Interviewer: What is the target, and where does the binder sit?

Designer: It is a DUF4142 domain-containing protein from Hymenobacter. The binder, a nanobody, sits on a helical surface where aspartates and lysines surround a few hydrophobic side chains. All structures and binding effects here are computed predictions, not laboratory measurements.

Interviewer: The target sequence is: MLSSSYRTVALWGSLLALAAACSPEQSQKDPVAEAQFQNEKRIGDENVTKKQERDAEFMVEAASDGLLEVELGRLAQQKATQPAVKNFGQHMATQHAEANAALKTLAEQKGLVLPASLGRDQQETYRKLSGLTGSQFDKAYMDLMVDDHKKDVDEFEDMSEDAYDGDIRGFAAKYAPVLKQHLEMAEQVNDQVEKLP

The starting nanobody, numbered sequentially rather than by an antibody scheme, is: EVQLVESGGGLVQPGGSLRLSCAASGYRFERYDFGWYRQAPGKGREFVAAIDAGGGTDYADSVKGRFTISRDNSKNTVYLQMNSLRAEDTAVYYCAAGHEYRPKWDYWGQGTQVTVSS

Structure prediction before any mutation:
Amino acid sequence: MLSSSYRTVALWGSLLALAAACSPEQSQKDPVAEAQFQNEKRIGDENVTKKQERDAEFMVEAASDGLLEVELGRLAQQKATQPAVKNFGQHMATQHAEANAALKTLAEQKGLVLPASLGRDQQETYRKLSGLTGSQFDKAYMDLMVDDHKKDVDEFEDMSEDAYDGDIRGFAAKYAPVLKQHLEMAEQVNDQVEKLP
Amino acid sequence: EVQLVESGGGLVQPGGSLRLSCAASGYRFERYDFGWYRQAPGKGREFVAAIDAGGGTDYADSVKGRFTISRDNSKNTVYLQMNSLRAEDTAVYYCAAGHEYRPKWDYWGQGTQVTVSS
């Protein structure tokens, strides 16, 4: 099957537009999965501890969550009906972009790969929210933002104590209070939008 | 944080029934999808059943017709009614939760053991 195998692989490679990819098909199509795969490969080659694997997972999750927070914040500025939700979205887009830049610098220092764009699941979240209109958008966005920030606060607080790498621990400690402030803001705005018809 | 606590596991004879419960706490239960997964010794975790925030359900083929997932928003609890149990249903059963707008199971319980044996 030389012509079909090579042309199918070349057509599949060309159709997929994947350059030098040796990862599984799903990791090639999902930036989050690709970052996880590259970090696991590098960590496994160095025979490192489970704590170092946990550090890499945290960095990838923090990066992917931060990318989504920026995109959803921009979406809220466009779509939200309530000024409080628009203002919250602006804060999310601005502050998570700043945190993302700091995280990127840290990852470069540690030789960790971060996703550069939204993963597949996050693209689906974006699409679902984009399909909502009126107050249903405001309610769904703010409810999701409370959930996301509760998860993020818990994760950053845990890693501020448990991360193997001291700089990663320090990053988590620095941003946990910022995320907690975001959570409190999200809860206040969410209380307002729950009243909407 | 969302927390999930499973209960209701135990030892049961083939053909018997069990009802598992997953008590959820933390944030607005009605906004979450829930799932049941199981893991037999030496095997990977496998999907059993799911229920979305709107009450829609899905089941693995191996349990369809025998298991029923349900939710009670007033009690913040998800149930798995397991009927006509078989030896191959023996596993640790895990409850999972994810926000309805995030297609990901972010929250997991500690599991409850179900053993089907004569």

With that as the parent, what does Pro103Ala + Lys104Leu + Tyr107Val do in CDR3?

Designer: It ranks far lower. In the parent, Pro103 rests against target Asp121 and Glu124, Lys104 grazes Asp121, and Tyr107 hydrogen-bonds to target Asp147. The variant has no reliable pose, so the cost cannot be traced to one change.

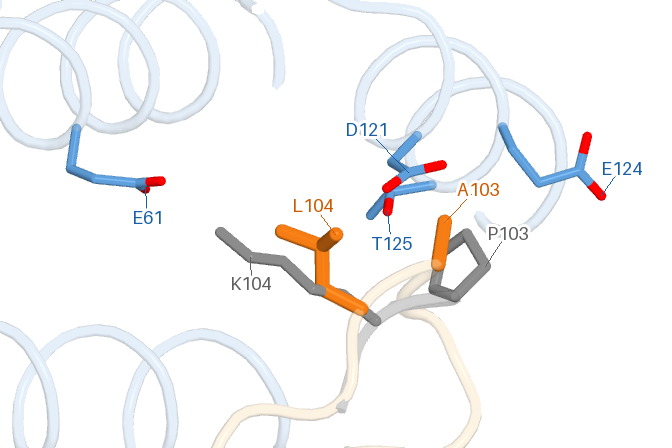
Pro103Ala + Lys104Leu on the parent's pose, with old side chains gray, new ones orange, and target residues, including Asp121 and Glu124, blue. In every panel, a dashed line is a polar contact in that particular model; the text goes by what most predictions agree on, which may be fewer bonds.

Interviewer: What about Tyr101Phe + Pro103Arg?

Designer: It is predicted to bind much more weakly, and its placement is uncertain. The parent's Tyr101 lies against target Lys128, Leu132 and Ala140. Phenylalanine keeps the ring without its hydroxyl, while replacing proline may loosen the loop.

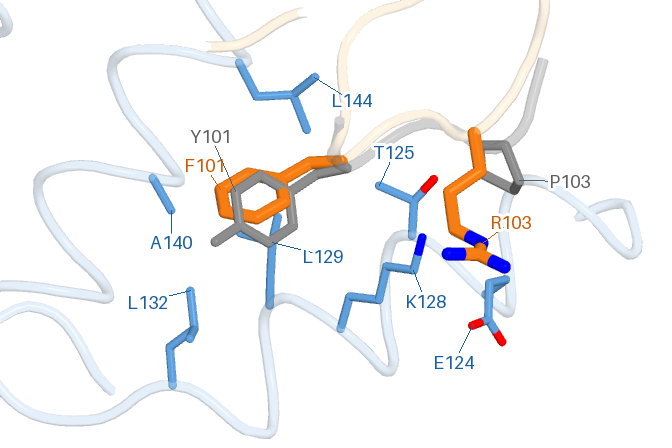
Tyr101Phe + Pro103Arg on the parent's pose, near target Glu124, Lys128 and Leu132.

Interviewer: And Tyr101Asn + Tyr107Asn?

Designer: This scores far below the parent, with no dependable pose. Small, polar asparagines probably cannot replace the rings lying against target Leu132 and Lys151.

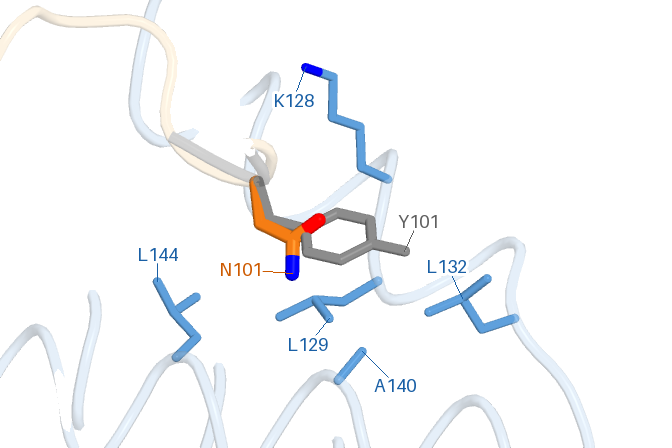
Tyr101Asn on the parent's pose, near target Lys128, Leu132 and Ala140.

Interviewer: How does Arg28Tyr + His99Asn + Tyr107Asp fare?

Designer: It is expected to reduce affinity sharply. In the parent, Arg28 of CDR1 forms a salt bridge with target Glu194, and His99 of CDR3 hydrogen-bonds to target Asp143. No clear pose emerges, but removing a positive charge and adding a negative one plausibly suits this acidic patch poorly.

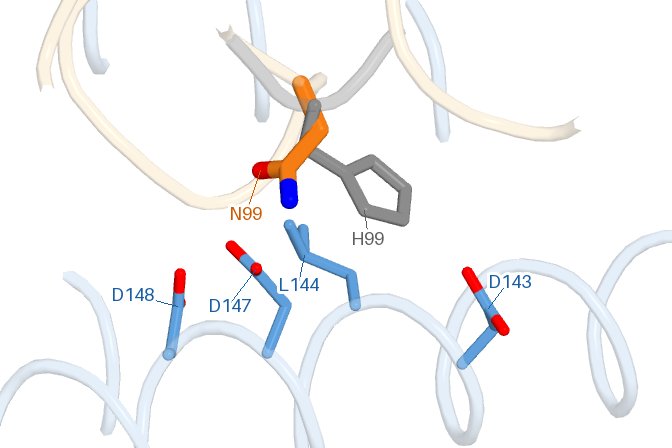
His99Asn on the parent's pose, near target Asp143, Leu144 and Asp147.

Interviewer: What happens with Lys104His + Asp106Trp?

Designer: The design ranks much lower. The parent's Asp106 sits against target Lys151, where tryptophan would add bulk and remove a complementary charge. Without a trustworthy pose, that explanation is tentative.

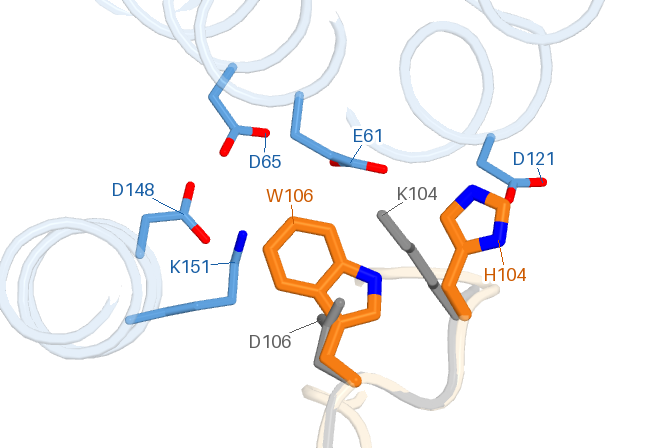
Lys104His + Asp106Trp on the parent's pose, near target Asp121 and Lys151.

Interviewer: And Gly26Asp + Tyr32Ile + Lys104Gln?

Designer: Predicted binding is far weaker, so the starting design remains the parent. Its Gly26 has no steady partner, but its Tyr32 hydrogen-bonds to target Asp147, which an isoleucine side chain cannot do. The variant's own contacts are unresolved.

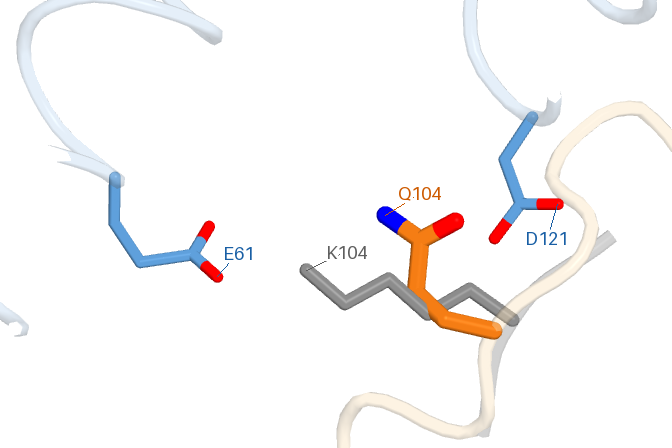
Lys104Gln on the parent's pose, near target Glu61 and Asp121.

Interviewer: What does Tyr27Gly + Trp105Phe do?

Designer: It ranks higher and becomes the parent. Glycine gives up CDR1 hydrogen bonds to target Asp143 and Asn190. In CDR3, Phe105 meets target Tyr6, where tryptophan had no lasting contact, and binder Asp52 gains a hydrogen bond to the backbone of target Leu2. Those gains may outweigh the losses, though neither change is isolated.

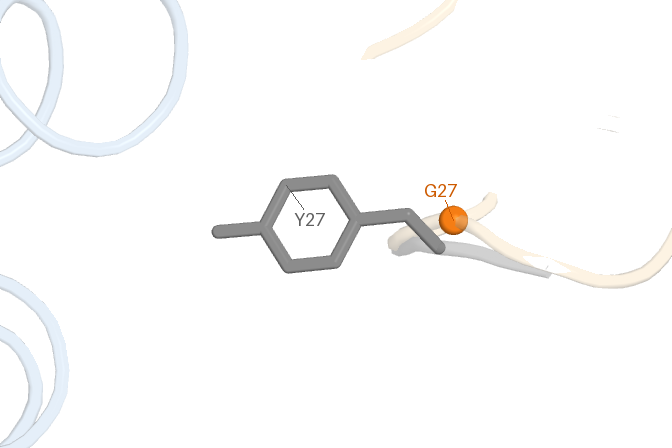
Tyr27Gly, with the earlier binder overlaid on the new pose and no target residue near enough to draw.

Interviewer: How about Asp58Glu + His99Lys?

Designer: That scores below the parent. In CDR2, Glu58 loses the aspartate's salt bridge to target Arg7. Lys99 pairs with target Asp143 but gives up histidine's packing against Leu144 and Asp147. The pose shifts, and binder Tyr32 loses its hydrogen bond, suggesting that matching charge cannot replace fit.

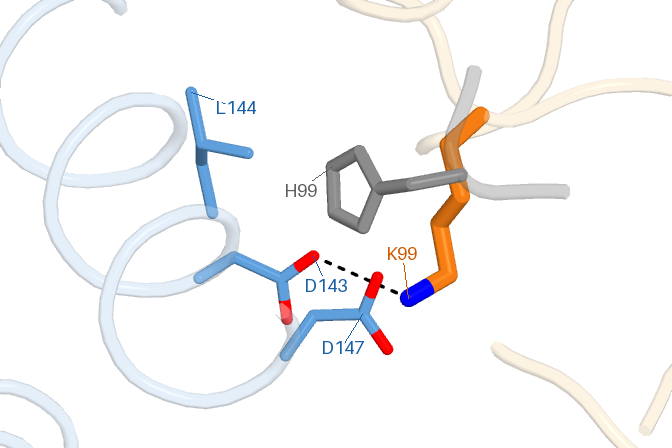
His99Lys beside target Asp143, Leu144 and Asp147.

Interviewer: And Pro103Leu + Tyr107Arg?

Designer: The pair is predicted to bind more tightly, and both carry forward. Leu103 lies against target Glu124 and Lys128, where proline met Asp121 and Glu124. Arg107 trades tyrosine's contacts for a salt bridge to target Asp147 and a hydrogen bond to its backbone. A long, positive side chain plausibly suits that spot, but either change could contribute.

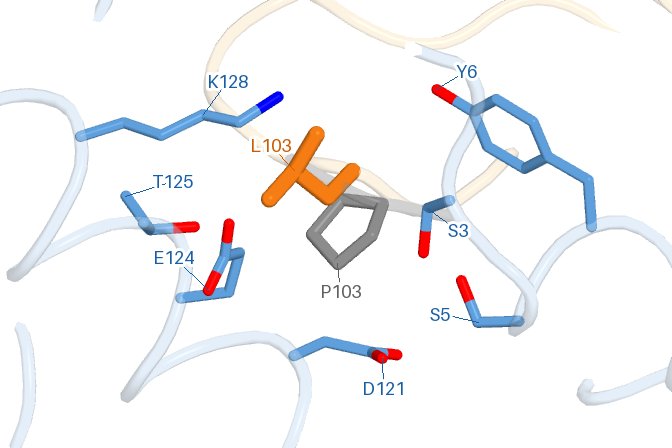
Pro103Leu beside target Ser5, Asp121, Glu124 and Lys128.

Interviewer: What comes of Gly27Phe + Tyr101Leu?

Designer: It ranks lower. Phe27, like glycine, finds no steady partner. Leu101 keeps the backbone hydrogen bond to target Thr125 and most of the packing, but no longer reaches Leu132. Binder Tyr32 and Arg107 also lose some contact with target Asp147, which may matter.

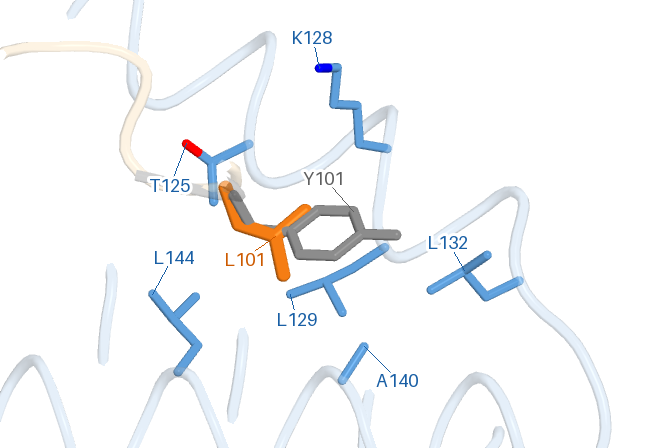
Tyr101Leu among target Thr125, Leu129, Leu132 and Leu144.

Interviewer: And Thr57Tyr + Arg102Ile?

Designer: This is expected to reduce affinity greatly. Position 57 in CDR2 only brushes target Leu2 either way. In CDR3, Ile102 touches target Leu144 but forfeits arginine's salt bridge to Asp65, making the lost charge the likelier cause.

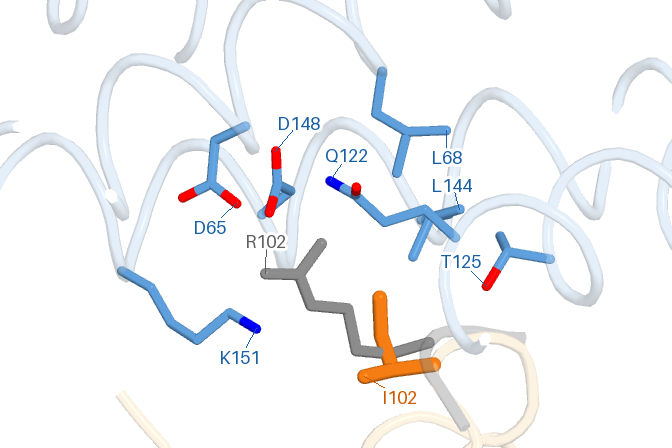
Arg102Ile near target Asp65, Leu144 and Asp148.

Interviewer: What about Arg31His + Gly98Lys + Tyr101Leu?

Designer: It scores above the parent and replaces it. His31 in CDR1 stays against target Asp143 without the salt bridge, position 98 still has no stable contact, and Leu101 again misses target Leu132. Elsewhere, the backbones of binder Gly26 and Glu100 gain hydrogen bonds to target Lys150 and Lys128, and binder Arg102 pairs with target Asp121. The loops may settle differently. Tyr101Leu has now appeared in both a loss and a gain, so its own effect is unclear.

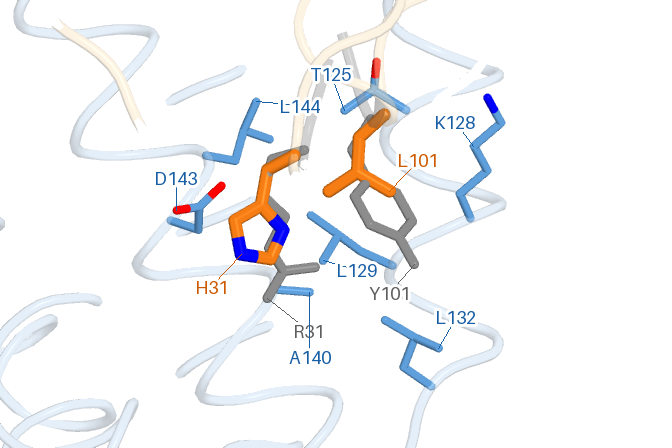
Arg31His + Tyr101Leu near target Lys128, Asp143 and Leu144.

Interviewer: How does Arg28Pro + Arg107Lys compare?

Designer: It is predicted to bind far more weakly. Proline loses arginine's salt bridges to target Asp143 and Glu194. Lys107 still pairs with target Asp147, but loses the hydrogen bond to its backbone and the packing against target Lys151. Either loss could be responsible.

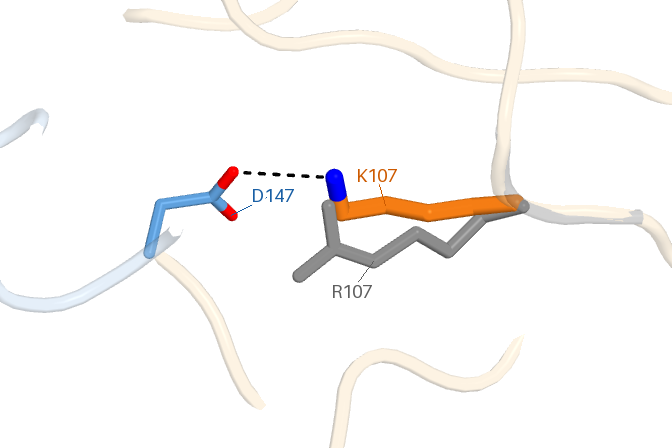
Arg107Lys beside target Asp147, with the earlier binder overlaid on the new pose.

Interviewer: And Gly27Phe + Tyr32Met?

Designer: These CDR1 changes are expected to enhance affinity, and both are kept. Phe27 just grazes target Asp147, as glycine did Lys150. Met32 stays against Asp147 without tyrosine's hydrogen bond. Binder Arg28 gains packing against target Asp143, and binder Asp106 no longer sits near the like-charged Asp147. These indirect effects may help, since the changed residues' own contacts explain little.

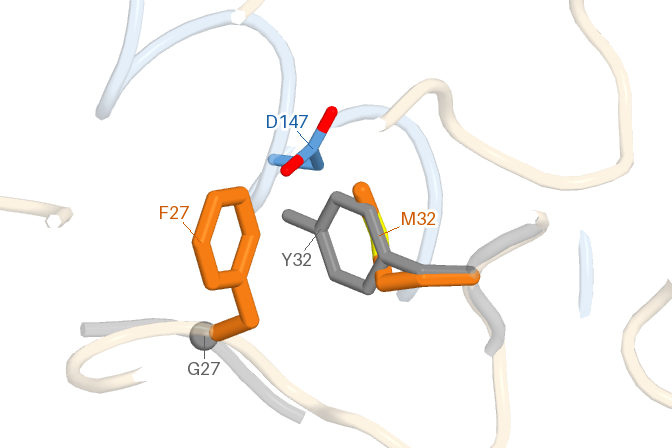
Gly27Phe + Tyr32Met beside target Asp147, with the earlier binder overlaid on the new pose.

Interviewer: What does His31Arg + Leu103Pro + Arg107Tyr do?

Designer: Restoring these starting residues scores far below the parent. Arg31 loses histidine's hydrogen bond to target Asp143, and Pro103 bonds through its backbone to target Ser5 instead of Asp121. Tyr107 hydrogen-bonds to target Asp147 but cannot form a salt bridge. A poorer hold on these aspartates is a plausible cause.

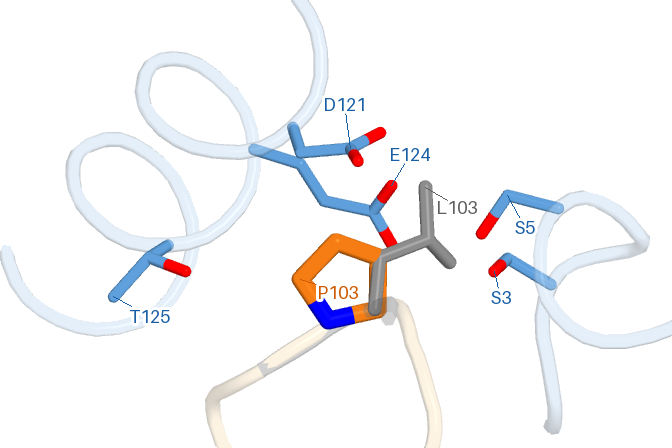
Leu103Pro near target Ser5, Asp121 and Glu124.

Interviewer: Which design ranks highest overall?

Designer: The one carrying Tyr27Phe + Arg31His + Tyr32Met + Gly98Lys + Tyr101Leu + Pro103Leu + Trp105Phe + Tyr107Arg. It is predicted to bind far more tightly than the start, with a confidently modelled interface.

Its sequence is: EVQLVESGGGLVQPGGSLRLSCAASGFRFEHMDFGWYRQAPGKGREFVAAIDAGGGTDYADSVKGRFTISRDNSKNTVYLQMNSLRAEDTAVYYCAAKHELRLKFDRWGQGTQVTVSS

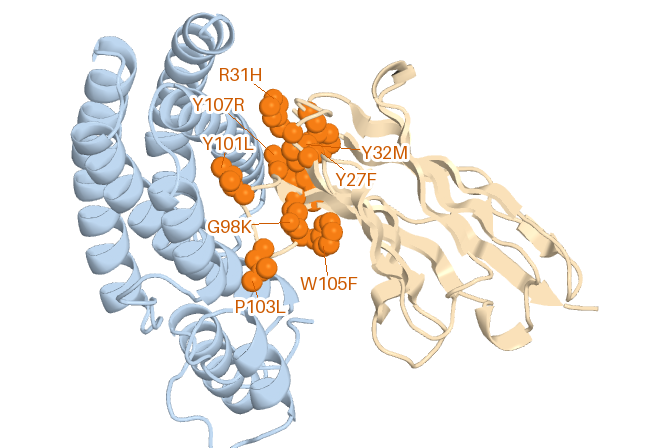
The final complex, with the target pale blue, the binder pale orange, and side chains that differ from the start as orange spheres.

Interviewer: So what does this target want from a binder?

Designer: The predictions favor arginines facing its acids: binder Arg28 at target Asp143 and Glu194, Arg102 at Asp148, and Arg107 at Asp147. Histidines at binder positions 31 and 99 supply hydrogen bonds to target Asp143, and methionine at 32 lies against Asp147. Position 101 suits a sizeable hydrophobic side chain against target Leu129, Ala140 and Leu144, while the CDR3 backbone, including that of Leu103, bonds to target Asp121, Thr125 and Lys128.

Because changes always come in groups, each preference is an inference. Still, the predictions argue against removing those arginines, replacing His99 even with lysine, or putting small polar residues at binder positions 101 and 107.